Researcher: The target is DNA polymerase III subunit chi from Alphaproteobacteria: MNEVSFYHLQSEPLARALPRLLEKVTERGFRVLVRGQTEEQLEQLDDALWSYRADSFLPHAVAGEGVDPAAQPVLLTRETEGNANGAAVLVLIEHAPAADLAAFDRCLYLFDGEDEASLTAARTRWRELKDSDIPVSYYQQTEAGWKKMA

The starting minibinder is: MSKHIKLSKSVAEIFADILREKGIKVEPEDFDNREKVYELAAKSRFLGNIVYIVKANGTGKHLLKYLKLKYPELSDEDKQNAVDYFEALVQ

Backbone model:
């Protein structure tokens, strides 16, 4: 595990922030696994990923029947462990579990900075990673983009 | 590829406009030439990603979802034609 990057959302919602982050990661040739918490959340993100820009086609799928995980450069899942699409980058949405971080090269952790429970969970997770000597970076969303805080 | 599926004018015009906005010289008729389409796909992440995902999955269903969400004004016939076109293209 090379690094866990914390993405503190505040100016824009997840549905706007995630597509831009995925675009940058996939432009570098990395495959991505996105762990979310509910089927509804993943369906909303799926729609957002298809429609966020007219000139963007970001290949992805939500895990499920009829989807070959190995064929997806970006896979959205509710599973709490495993790496069905051979991703190098793990994306965690909010409270998605991460007991298997060591199986990935990098992790991007996105949470709602305007929600107290999300902030508390993020602080706990940061302390646990620091205590385990896992490198962490912290980015806070601004109107102009992301600002590295730590 | 022996199947000859022609991309509808409506979809060809939309895709040509997308590529032109990125500075790529293209006419809608270029989609009638398989070799030209692969040349365009090498220059365009938009078109290249479509070709890639249809080939990797053996289906155009990702493209269909994109068209339904982004271009609801296209007829169902044109959306299905685009799917059939790219499925044939990658075989």

Modeller: Every structure and outcome here is a computed prediction, not a laboratory measurement.

Researcher: What happens with binder Ile18 to Lys in helix 1 and Asn49 to Ile in helix 4?

Modeller: Predicted binding is greatly reduced. In the baseline, Ile18 rests against target Asp55, while Asn49 hydrogen-bonds to the backbone of target Phe57 and touches target Pro59. Isoleucine's side chain cannot make that bond, but the design has no reliable placement, so its new contacts are unknown.

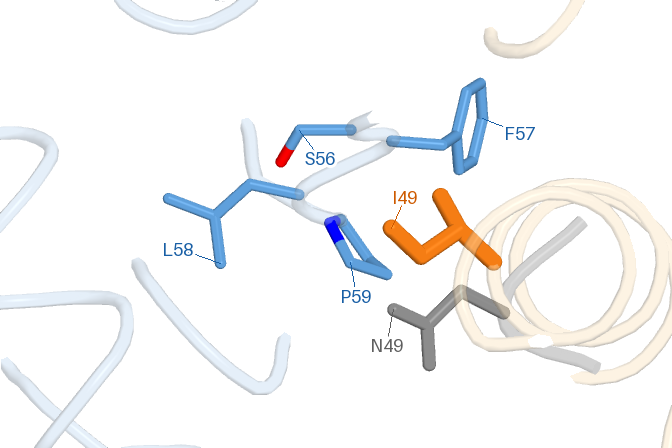
Binder Asn49 to Ile, overlaid on the baseline pose, with the old side chain gray, the new one orange, and target residues including Phe57 and Pro59 blue. Each close-up shows one of several predicted models, with close polar atoms joined by dashes; the description keeps to bonds found in a majority of the models.

Researcher: And binder Ile18 to Tyr, with Leu69 to Arg in helix 5?

Modeller: This is expected to be a much weaker binder, and its position is uncertain. Baseline Leu69 lies against target Asp47 and Trp50. Both mutations put larger, more polar groups at contact sites, so either could be responsible.

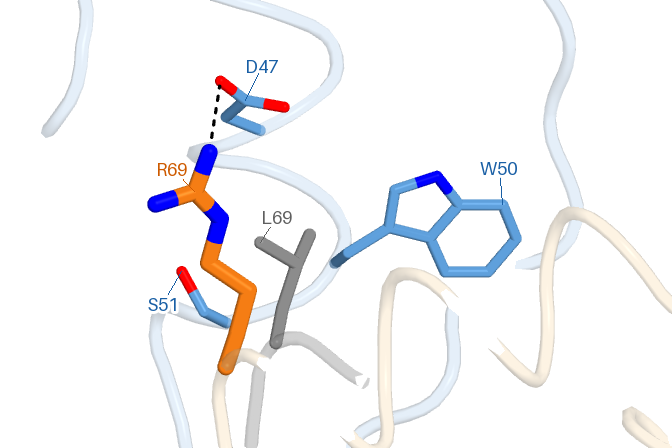
Binder Leu69 to Arg beside target Asp47, Trp50 and Ser51.

Researcher: What about binder Arg45 to Glu in helix 4 and Tyr71 to Ser in a loop?

Modeller: The pair is predicted to weaken binding sharply. Arg45 forms a salt bridge with target Glu27, whereas glutamate puts two negative charges together, probably causing repulsion. Serine also loses the tyrosine's faint contact with target Ala54.

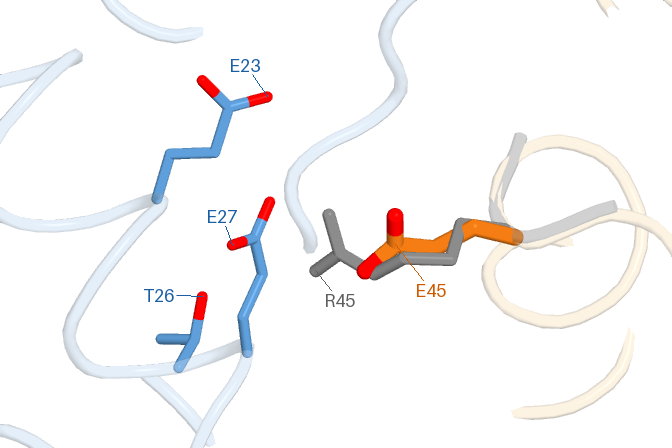
Binder Arg45 to Glu near target Glu23, Thr26 and Glu27.

Researcher: How does binder Phe46 to Asp in helix 4 fare with Leu69 to Phe?

Modeller: That design is far less likely to bind, by the model, and has no dependable pose. Baseline Phe46 sits against target Phe57, and a charged aspartate would suit that ring poorly. Phenylalanine might also crowd the leucine's spot beside target Trp50.

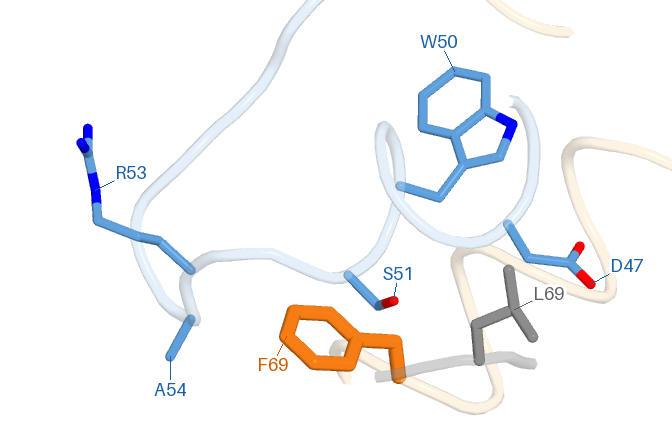
Binder Leu69 to Phe with target Asp47, Trp50 and Ser51.

Researcher: Suppose binder helix 4 takes Ile50 to Asn and Ala56 to Val?

Modeller: Predicted binding falls steeply. Asparagine keeps the isoleucine's contact with target Phe57 but offers a polar amide to a hydrophobic ring. Valine meets target Ala71 more fully than alanine does, while binder Tyr52 and Ile53 lose target Pro73 and find other contacts. Either the polarity or the shifted fit could matter.

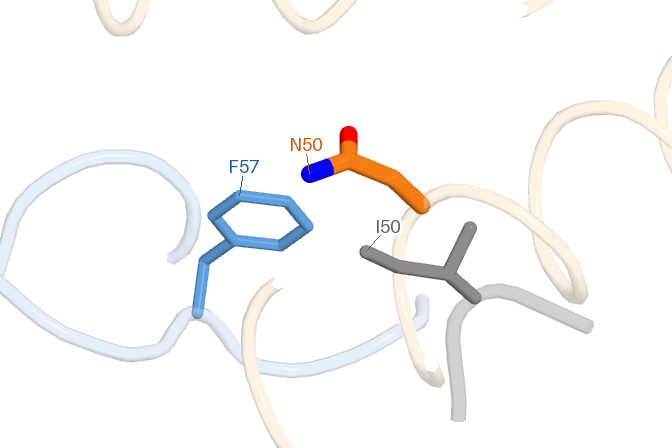
Binder Ile50 to Asn beside target Phe57.

Researcher: What of binder Arg45 to Lys and Tyr71 to Phe?

Modeller: A much weaker binder is expected. Yet lysine preserves the salt bridge with target Glu27, and phenylalanine gives up only a glancing touch on target Ala54. The contacts do not explain so large a drop.

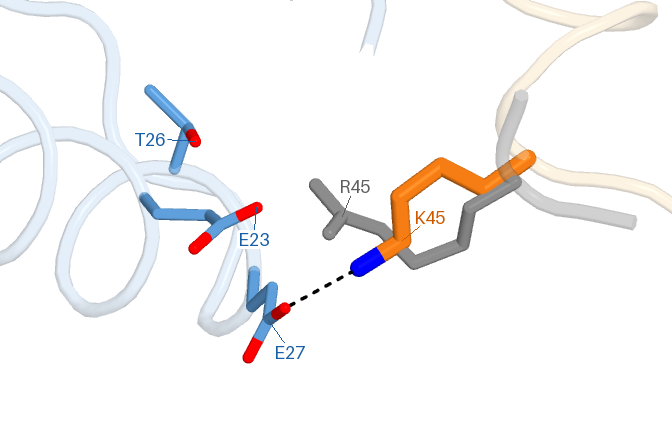
Binder Arg45 to Lys near target Glu23, Thr26 and Glu27.

Researcher: And Tyr66 to Leu with Leu69 to His, both in binder helix 5?

Modeller: Together they are predicted to strengthen binding, and this design becomes the baseline. Leu66 keeps the tyrosine's contacts with target Trp50 and Phe57, though not its hydrogen bond to the backbone of target Ala54. His69 still lies against target Asp47 and Trp50 and adds a hydrogen bond to that aspartate. Histidine may suit this border between charged and aromatic surface, but helix 4 contacts also shift, and neither mutation is tested alone.

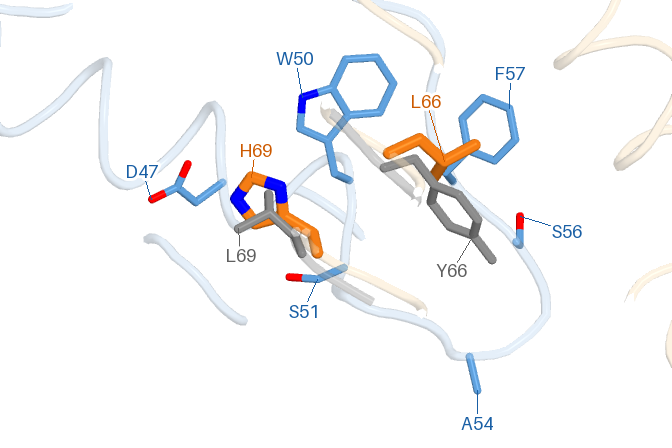
Binder Tyr66 to Leu and Leu69 to His with target Asp47, Trp50, Ala54 and Phe57.

Researcher: From there, what do binder His69 to Leu and neighbouring Lys70 to Asn do?

Modeller: Predicted binding is greatly reduced. Leucine touches target Ser51 instead of Asp47 and Trp50. Baseline Lys70 hydrogen-bonds to the target backbone at Trp50, Arg53 and Ser56, and asparagine keeps only the Trp50 bond. Binder Phe46 also leaves target Phe57, so several losses could contribute.

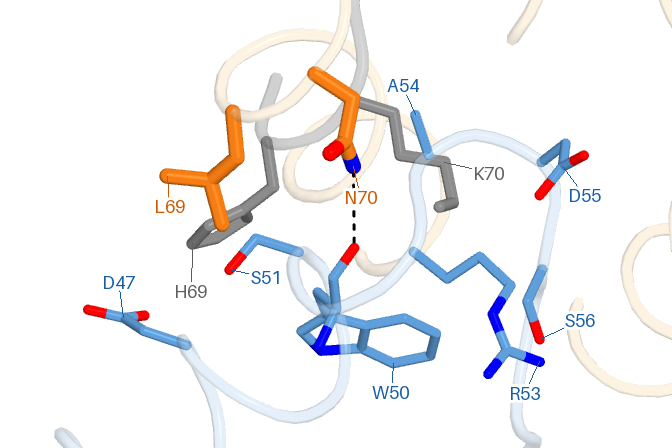
Binder Lys70 to Asn and His69 to Leu with target Asp47, Trp50, Ser51 and Arg53.

Researcher: How about binder Ala56 to Ser and Leu66 to Val?

Modeller: By the model, binding is much less likely, with no trustworthy pose. The shorter valine may not reach target Trp50 and Phe57 as leucine does. Ala56 only grazes target Ala71, but an effect of serine cannot be excluded.

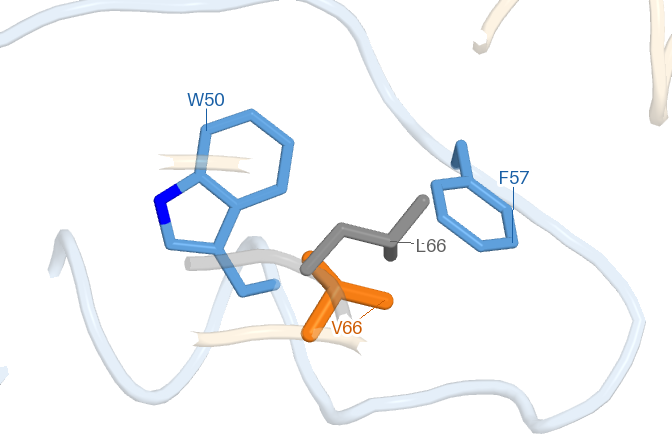
Binder Leu66 to Val beside target Trp50 and Phe57.

Researcher: What follows from His62 to Val and Lys65 to Asn in binder helix 5?

Modeller: They are predicted to weaken binding greatly. Both original residues lean on target Trp50, and Lys65 forms a salt bridge with target Asp46. The new contacts are uncertain, but smaller side chains probably cover less of the tryptophan, and asparagine lacks the charge.

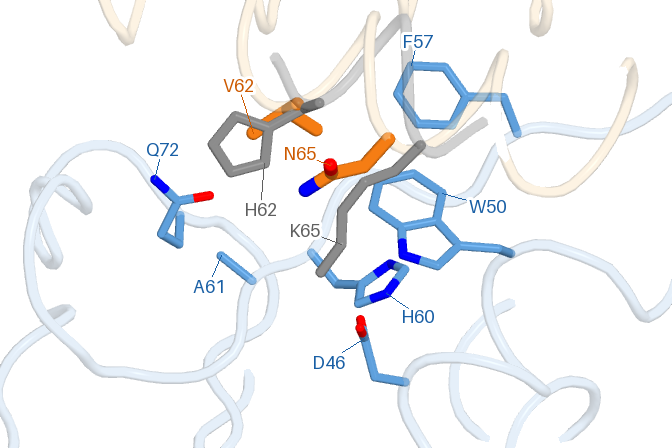
Binder His62 to Val and Lys65 to Asn with target Asp46, Trp50 and Gln72.

Researcher: And Tyr52 to Phe with Asn57 to Glu in binder helix 4?

Modeller: This is expected to be a far weaker binder, and it cannot be placed reliably. Baseline Tyr52 rests on target Pro59 and Pro73 and hydrogen-bonds to the backbone of target Ala71, a bond phenylalanine has no hydroxyl to make. Glutamate may also disturb the hydrogen bond that binder Asn57 makes to target Gln72.

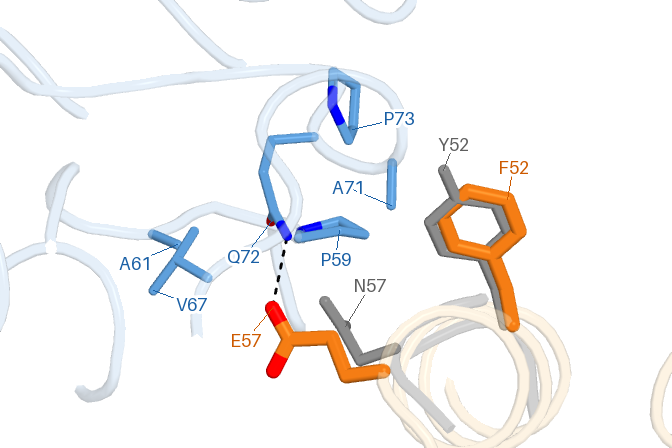
Binder Tyr52 to Phe and Asn57 to Glu with target Pro59, Ala71, Gln72 and Pro73.

Researcher: What about binder Arg45 to Trp and Lys70 to Ile?

Modeller: Predicted binding drops heavily, leaving no clear pose. Tryptophan cannot replace the salt bridge to target Glu27, nor can isoleucine supply the lysine's hydrogen bonds to the target backbone. Either loss may matter.

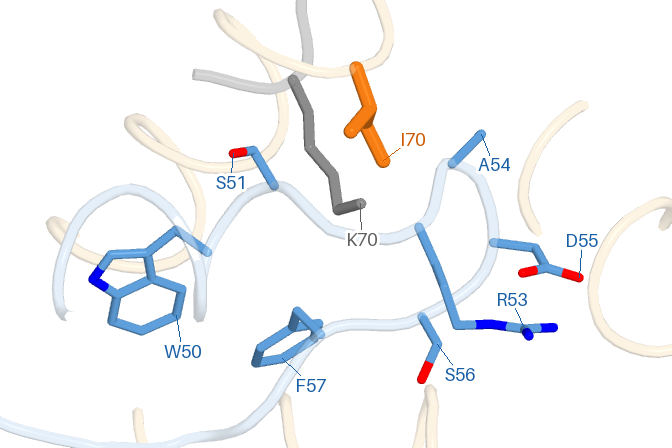
Binder Lys70 to Ile near target Trp50, Arg53, Ser56 and Phe57.

Researcher: How do binder Arg45 to Lys and His69 to Arg compare with the baseline?

Modeller: The design is much less likely to bind, by the model. Lysine again keeps the salt bridge to target Glu27. Arg69 gains one with target Asp47 but loses the histidine's contact with target Trp50, and binder Lys70 loses its bond to that tryptophan's backbone. Charge pairing may not compensate, though Arg45 to Lys could also carry a cost.

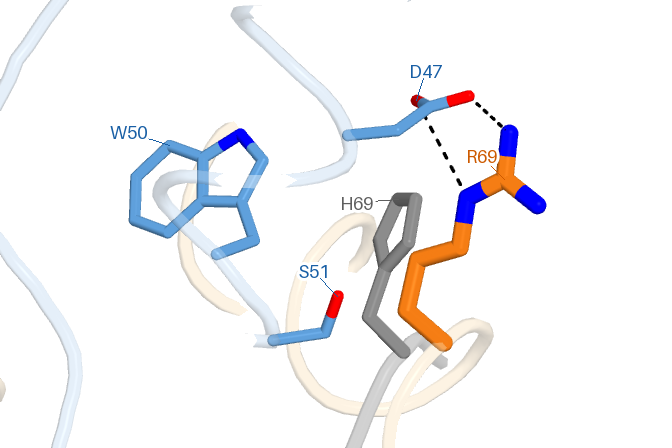
Binder His69 to Arg beside target Asp47, Trp50 and Ser51.

Researcher: And binder Phe46 to Trp with Leu66 to Val?

Modeller: Much weaker binding is predicted, and the arrangement is unresolved. Baseline Phe46 fits against target Asp55 and Phe57, where tryptophan may be too bulky. Valine again shortens a side chain touching target Trp50 and Phe57, so the cause is ambiguous.

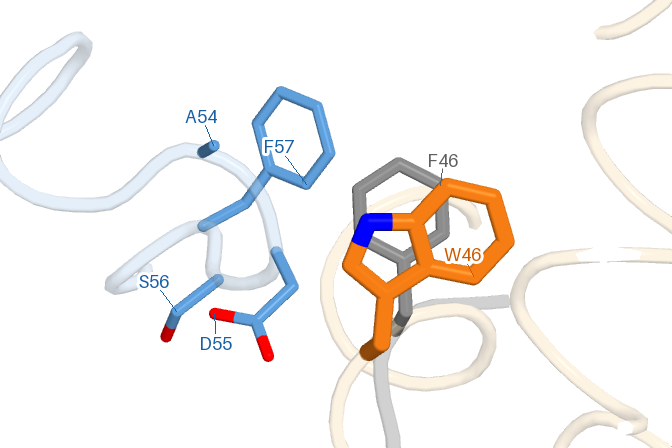
Binder Phe46 to Trp near target Asp55, Ser56 and Phe57.

Researcher: What happens with binder Ile53 to Ser in helix 4 and Lys70 to Asn?

Modeller: Predicted binding is greatly improved, and both mutations join the baseline. Ile53 touches target Trp50, Phe57 and Pro59, whereas serine touches only Phe57. Asn70 keeps just the backbone bond to target Trp50 and rests on target Ala54. Binder Ile18 regains target Asp55, and binder Asn49 regains its backbone bond to target Phe57, although binder Lys22 loses its salt bridge and binder His69 its hydrogen bond. Smaller side chains may let the helices settle better, but the contacts do not establish that. Asn70 also appears with Leu69 in a design predicted to be much weaker, so the credit belongs to this combination.

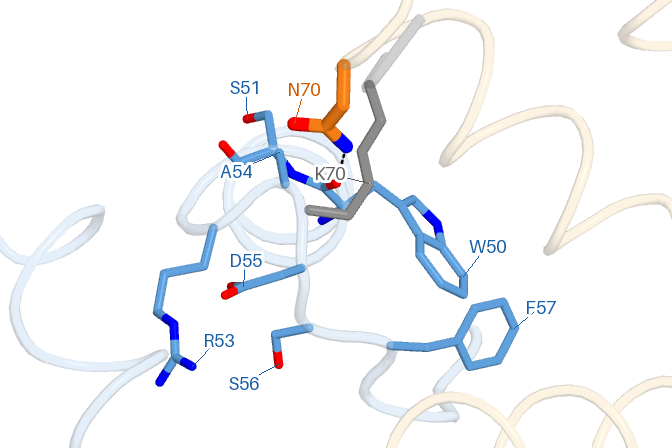
Binder Lys70 to Asn with target Trp50, Arg53, Ala54 and Ser56.

Researcher: Which design is best overall?

Modeller: The one carrying Ile53 to Ser, Tyr66 to Leu, Leu69 to His and Lys70 to Asn. Its interface is confidently modelled, and it is expected to bind far more strongly than the start. Its sequence is: MSKHIKLSKSVAEIFADILREKGIKVEPEDFDNREKVYELAAKSRFLGNIVYSVKANGTGKHLLKLLKHNYPELSDEDKQNAVDYFEALVQ

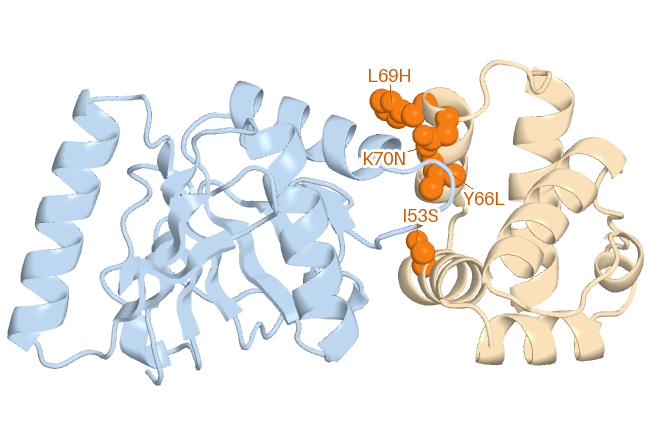
The whole final complex, with the target pale blue, the binder pale orange, and side chains that differ from the start as orange spheres.

Researcher: What does this target want from a binder?

Modeller: The predictions favor covering target Trp50 and Phe57 with binder helices 4 and 5. Hydrophobic binder Phe46, Ile50, Leu63 and Leu66 surround the phenylalanine, while binder His62, Lys65, Leu66 and His69 meet the tryptophan.

Around that core, they favor positive binder residues facing acids, with Arg45 at target Glu27 and Lys65 at target Asp46. Neutral hydrogen-bonding side chains suit the remaining rim: binder Asn49, Tyr52, Asn70 and Tyr71 reach the target backbone, and binder Asn57 reaches target Gln72. A small serine at binder position 53 is favored together with Asn70.

They disfavor designs that put an acid opposite target Glu27, polar groups at binder positions 46 or 50, or valine at 66 or arginine at 69. Because the mutations come in pairs, each single-position preference remains an inference.